The binder covered a surface of neighbouring β-strands and the short loops beside them, where charged side chains lay among small polar residues and glycines. The target was a polymer-forming cytoskeletal protein from an Acidobacteriota bacterium, possibly a single domain of it, and the binder was a nanobody. All structures and binding outcomes here came from computation, and none was checked by experiment.

Target sequence: METTAAIGPSILIKGTLIANEPLTIAGRVDGTVEIKGHALTLAAGGRLTARVTAETIIIDGQVNGSLTADVRIVVRATATIEGDLLAPAISVAEGATLNGKIETMAERASLFPVAVFDAASSAA

Starting nanobody: QVQLQESGGGLVQPGGSLRLSCAASGTDIRDDSMGWYRQAPGKERELVASIFSDGGTKYAESVEGRFTISRDNVKNTLYLQMNSLKPEDTAMYYCRDYWSDSWGQGTQVTVSS

Residues are numbered sequentially along each chain, not by an antibody scheme. Each variant was made from the template, meaning the best design up to that point, and compared with it.

The first variant combined D54S in CDR2 with Y98L in CDR3. D54 had hydrogen-bonded to the target's T32 and formed a salt bridge with its R51, while Y98 had rested on target T49 and N64 and made a backbone hydrogen bond to R47. Predicted affinity diminished against the template. The variant could not be placed reliably on the target, and either the lost charge or the altered packing might have been responsible.

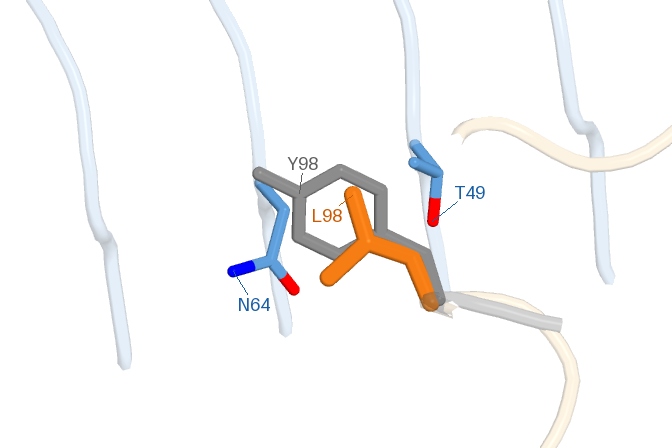
Y98L near target T49 and N64, with the variant laid onto the earlier pose and the old side chain in gray, the new one in orange and target residues in blue. In every panel, a dashed line is a polar contact in that particular model; a bond that most other predictions lack is treated as absent in the text.

S33K changed a CDR1 serine that had lain against the target's T49 and hydrogen-bonded to its D30 through both side chain and backbone. For this variant, modelled binding deteriorated, and no dependable pose emerged. A lysine might have paired with the aspartate, but it was probably too long for a spot where the binder's backbone came so close to the target.

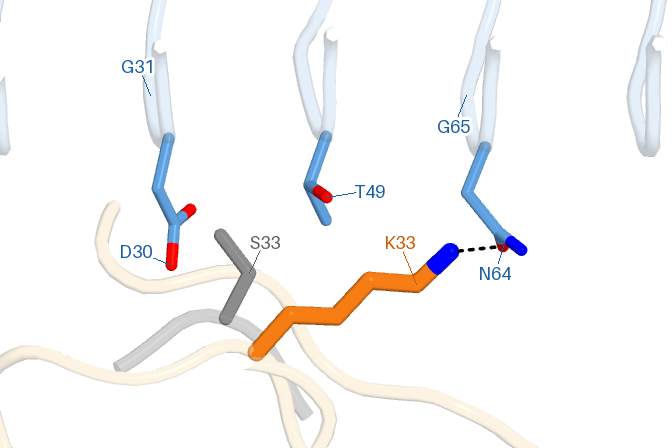
S33K with target D30, G31, T49, N64 and G65.

S53Y was paired with D101V. S53, in CDR2, had hydrogen-bonded to the backbone of target D30 and G31, and D101, in CDR3, had formed a salt bridge with target R47. The computed verdict was detrimental. The binding geometry became uncertain; a ring crowding the target's backbone and the loss of a charge pair were both plausible causes.

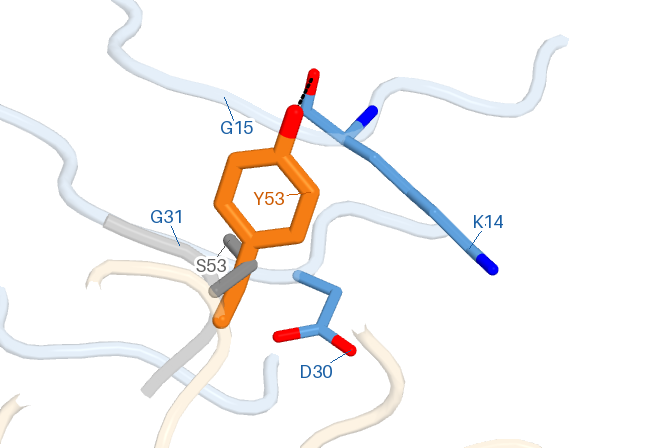
S53Y with target K14, G15, D30 and G31.

S33K was tried again, this time with D54W, replacing the serine at target D30 and T49 and the aspartate at target T32 and R51. Recognition of the target was predicted to deteriorate, with no convincing bound arrangement. Since S33K alone had already been unfavorable, little could be learned about the tryptophan.

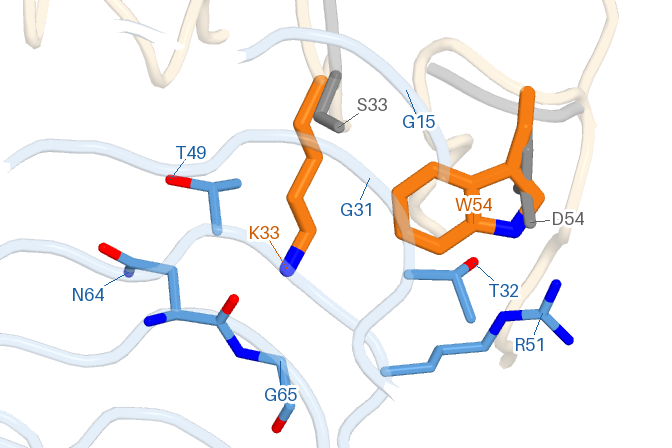
D54W and S33K, laid onto the earlier pose, near target G31, T32, T49 and R51.

K58E reversed the charge of a CDR2 lysine that had formed a salt bridge with the target's D84. For predicted binding, the mutation was beneficial, and this variant became the template. The glutamate lay against target R51 and hydrogen-bonded to S66. Taking a positive charge away from the neighbourhood of that arginine may have been worth more than the original salt bridge.

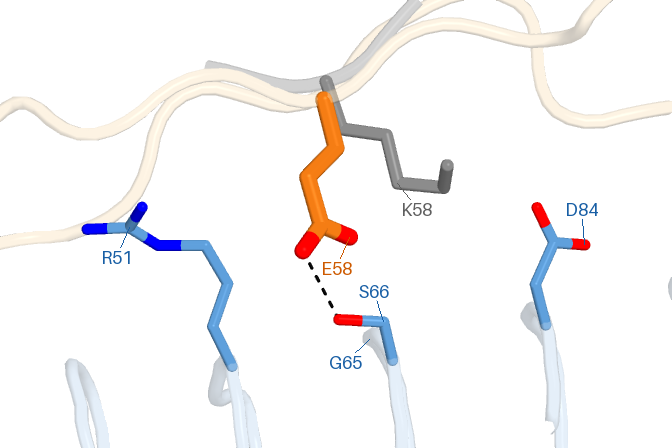
K58E with target R51, G65, S66 and D84.

D54G and R96K came together. D54 had engaged target T32 and R51, while R96, in CDR3, had paired with target E82 and also sat near the like charge of target R47. Predicted affinity was about that of the template, which was kept. Neither new residue held a steady contact, and binder S53 lost its hydrogen bond to the backbone of target D30. However, binder E58 gained a salt bridge with target R51, and binder Y98 a backbone hydrogen bond to target R28. These gains, along with relief of the repulsion, may have offset the losses.

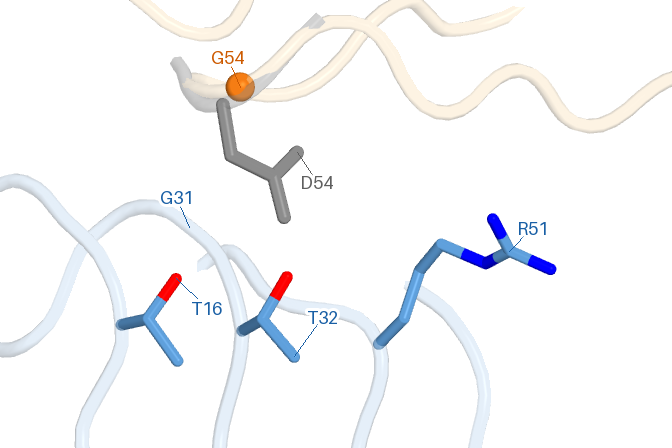
D54G with target T16, G31, T32 and R51.

S33D put an acid in place of the serine that hydrogen-bonded to target D30 and touched T49. Modelled binding deteriorated sharply, and the variant found no reliable pose. With lysine also disfavored here, limited room was a likely common cause, and aspartate would have added repulsion from the target's D30.

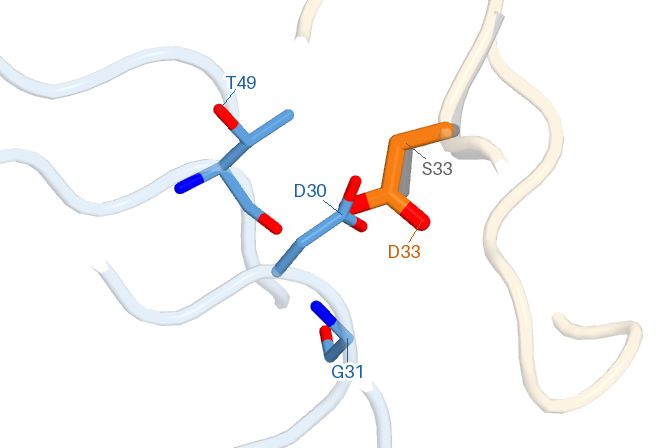
S33D, laid onto the earlier pose, with target D30, G31 and T49.

S53R was combined with Y98G. S53 had nestled against target D30, hydrogen-bonding to its backbone and side chain, and Y98 had covered target T49 and N64. The pair was judged strongly detrimental to predicted binding, and its placement was unresolved. Arginine could have overfilled the serine's site, while glycine would have removed packing and loosened CDR3.

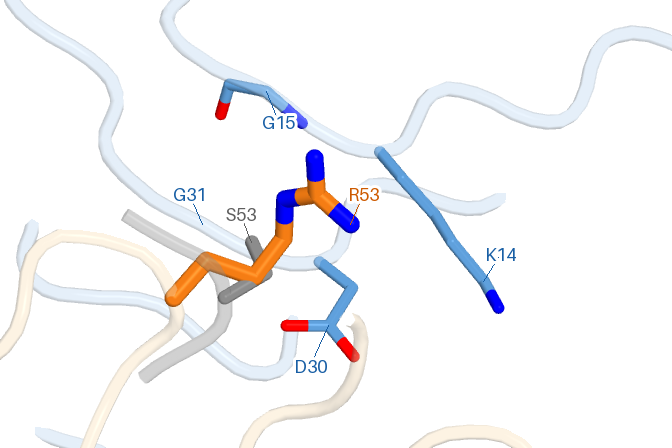
S53R with target K14, G15, D30 and G31.

F52V and E58Q both altered CDR2. F52 had spread across target T49, A50, R51 and G65, and E58 had contacted target R51 and S66. With these mutations, recognition was expected to deteriorate greatly. No trustworthy complex was obtained. Valine probably could not cover the patch that the ring had, although the neutralized glutamate may also have mattered.

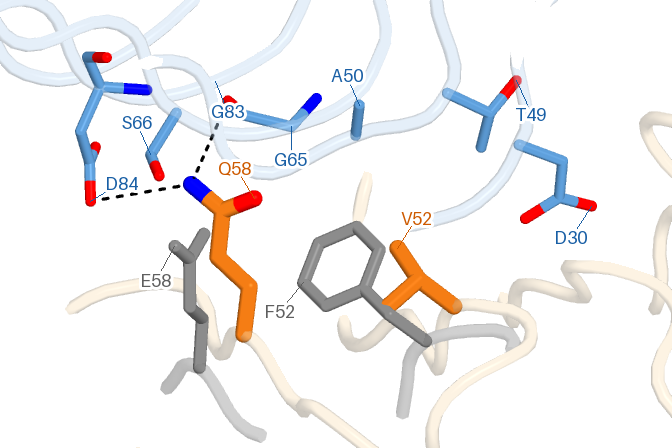
F52V and E58Q near target T49, A50, G65, S66 and D84.

Y59F removed the hydroxyl from a CDR2 tyrosine that had made no lasting contact with the target. For computed binding, it was inconsequential, and the template stayed. The phenylalanine did not engage the target either, consistent with a position outside the interface.

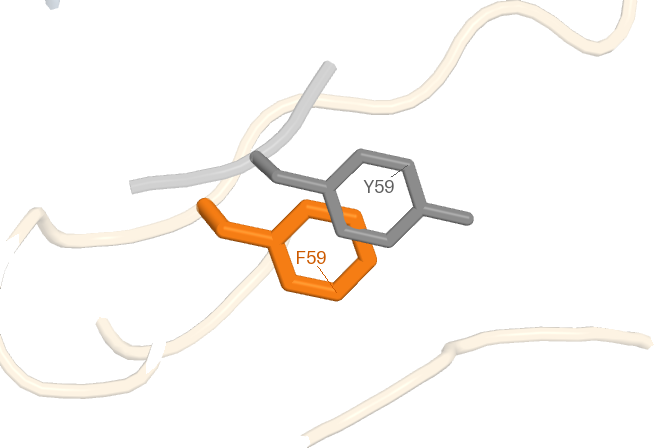
Y59F, with no target residue close enough to be drawn.

Y98F and W99Y exchanged adjacent aromatics in CDR3. Y98 had rested on target T49 and N64, while W99 had lain over target L12, K14, R28 and D30 and made a backbone hydrogen bond to R28. Predicted affinity was essentially retained, and neither mutation was carried forward. F98 kept the packing and made a backbone hydrogen bond to target R47. Y99 no longer reached target K14 or D30 but held on to L12 and R28, backbone bond included. The tyrosine hydroxyl at 98 and the full breadth of tryptophan at 99 thus appeared dispensable.

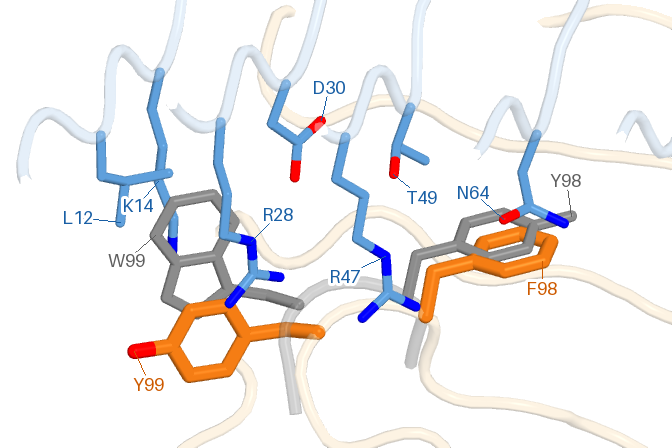
W99Y and Y98F near target L12, R28, R47, T49 and N64.

D31M and D101Y replaced two binder aspartates. D31, in CDR1, had only grazed the target's K14, whereas D101 had formed a salt bridge with its R47. Binding was predicted to deteriorate, and the pose was left in doubt. Removing acids that faced basic residues may have weakened the attraction, but the two mutations could not be separated.

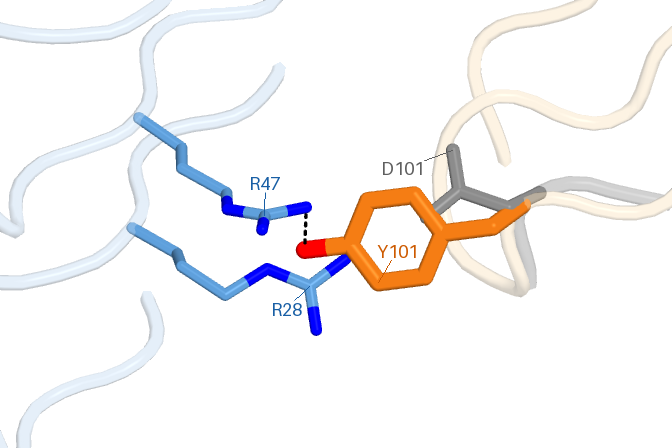
D101Y with target R28 and R47.

F52L was tested with D54V, changing the ring over target T49, A50, R51 and G65 and the acid at target T32 and R51. The modelled effect was detrimental, with no well-defined complex. Position 54 had tolerated glycine in an earlier pair, so suspicion fell on losing the ring, though a branched valine could have brought problems of its own.

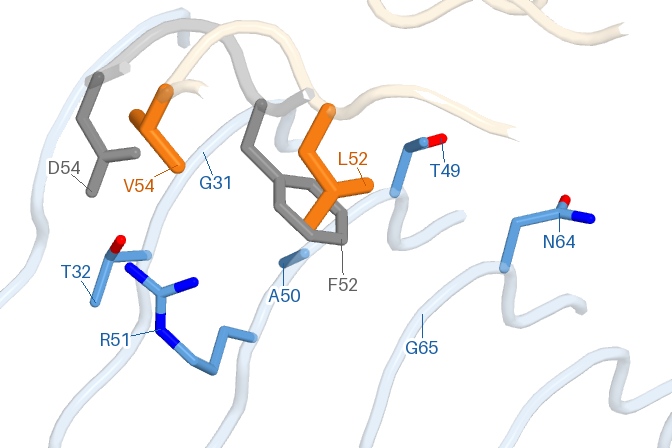
F52L and D54V near target T32, T49, A50, R51 and G65.

S33A and F52Y moved a hydroxyl from one position to another. S33 had hydrogen-bonded to target D30 and touched T49, and F52 had covered target T49, A50, R51 and G65. Recognition was predicted to improve, and both mutations entered the template. A33 kept the backbone hydrogen bond to target D30 and the contact with T49. Y52 still lay on target T49, A50 and R51, but now touched G31 in place of G65. The result suggested that smallness mattered more than a hydroxyl at 33, although neither mutation could be credited alone.

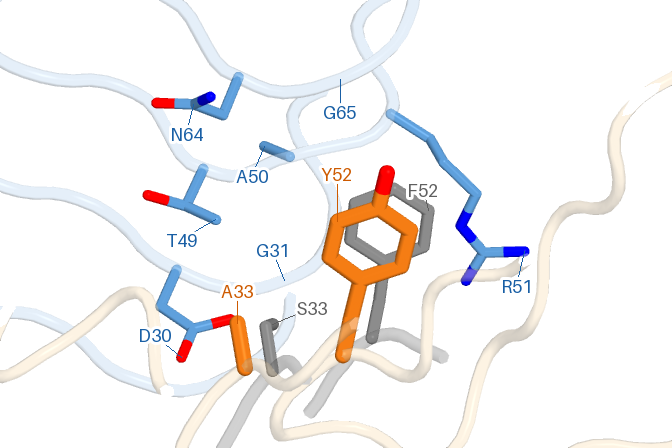
F52Y and S33A near target D30, G31, T49, A50 and R51.

S53K was joined by Y98Q. In this template, S53 fitted against target K14 and D30, with hydrogen bonds to D30 and the backbone of G15. Y98 lay on target T49 and N64 and made a backbone hydrogen bond to R47. For predicted binding, the combination was very harmful, and no credible pose remained. A long side chain at 53 was again a likely obstacle, while the glutamine's share was unknown.

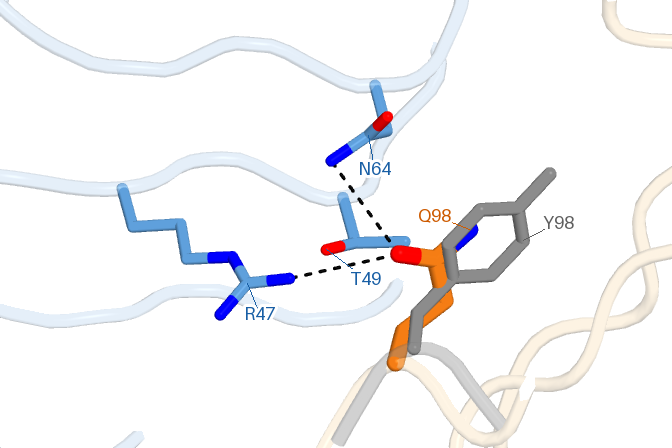
Y98Q with target R47, T49 and N64.

Y98T, on its own, shortened the residue that covered target T49 and N64 and bonded through its backbone to R47. Predicted affinity improved, making this the new template. Threonine kept the same contacts, so they did not explain the gain. Its β-branched shape may have favored an extended backbone alongside the target's strand; in any case, a ring was evidently unnecessary here.

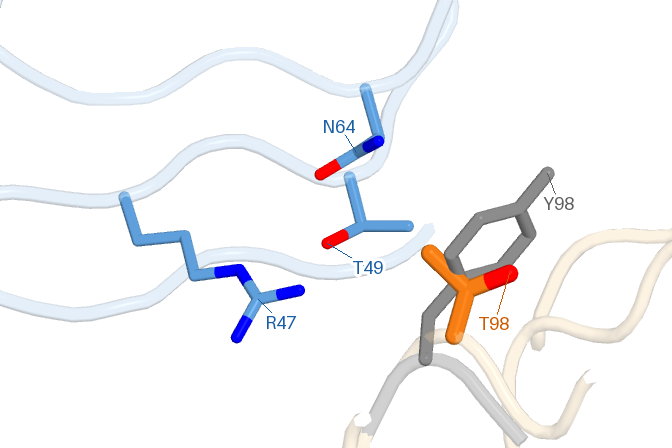
Y98T with target R47, T49 and N64.

R30S and E58F followed. The binder's R30, in CDR1, had made no steady contact, while E58 had touched target R51 and hydrogen-bonded to S66. Modelled binding improved, and both mutations were kept. S30 remained out of contact, and F58 settled on target G83 and D84. Elsewhere, binder Y37 and S50 gained hydrogen bonds to target N64, and the framework's L47 came to rest on target E82. A ring lying over the exposed glycine may have seated this side of the nanobody more closely, though a contribution from R30S could not be excluded.

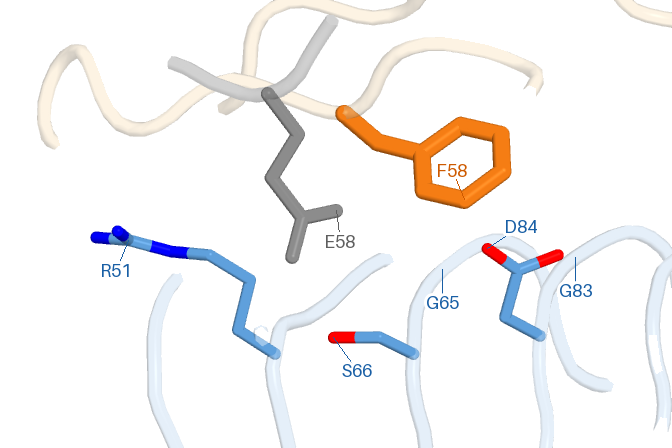
E58F with target R51, G65, S66, G83 and D84.

S53R was then made alone, replacing the serine that fitted against target K14 and D30 and hydrogen-bonded to the backbone of G15 and D30. The computed verdict was strongly detrimental, and the variant had no reliable placement. This isolated a penalty at a position where every larger residue had accompanied a decline. The site probably had room only for a small side chain, and nearby target K14 may also have repelled the arginine.

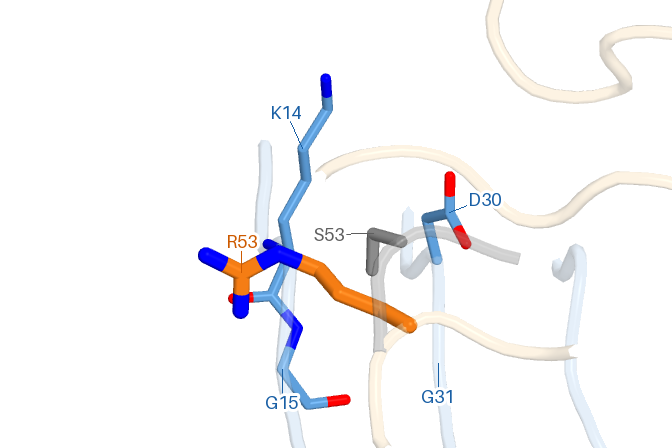
S53R with target K14, G15, D30 and G31.

The best design overall was therefore the template carrying R30S, S33A, F52Y, K58F and Y98T. Its predicted binding was far better than that of the starting nanobody, and its interface was modelled with confidence.

Final nanobody: QVQLQESGGGLVQPGGSLRLSCAASGTDISDDAMGWYRQAPGKERELVASIYSDGGTFYAESVEGRFTISRDNVKNTLYLQMNSLKPEDTAMYYCRDTWSDSWGQGTQVTVSS

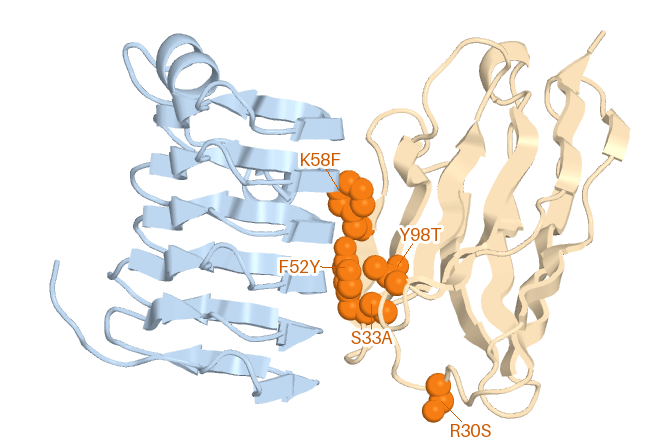
The whole final complex, with the target in pale blue, the binder in pale orange and the side chains that differ from the start as orange spheres.

The predictions favored small side chains where the binder approached the target's D30: alanine or serine at 33, and serine at 53 to bond with the target's backbone. They favored an aromatic at 52 over target T49, A50 and R51, and phenylalanine at 58 over target G83 and D84, where glutamate had already surpassed lysine. In CDR3, threonine was preferred at 98, and either tryptophan or tyrosine served at 99 against target L12 and R28. Both positions made backbone hydrogen bonds, to target R47 and R28 respectively.

Around this core, binder Y37, S50 and Y52 hydrogen-bonded to target N64. Salt bridges joined binder D31 and D32 to target K14, binder D54 to target R51, binder E61 to target K101, and binder R96 to target E82, although those from 54 and 96 could be given up together at little predicted cost. The clearest things to avoid were lysine or aspartate at 33 and arginine at 53, even where an opposite charge on the target looked inviting. Other large residues at 53, aliphatic residues at 52 and loss of the acid at 101 were also suspect, but only on the evidence of paired mutations.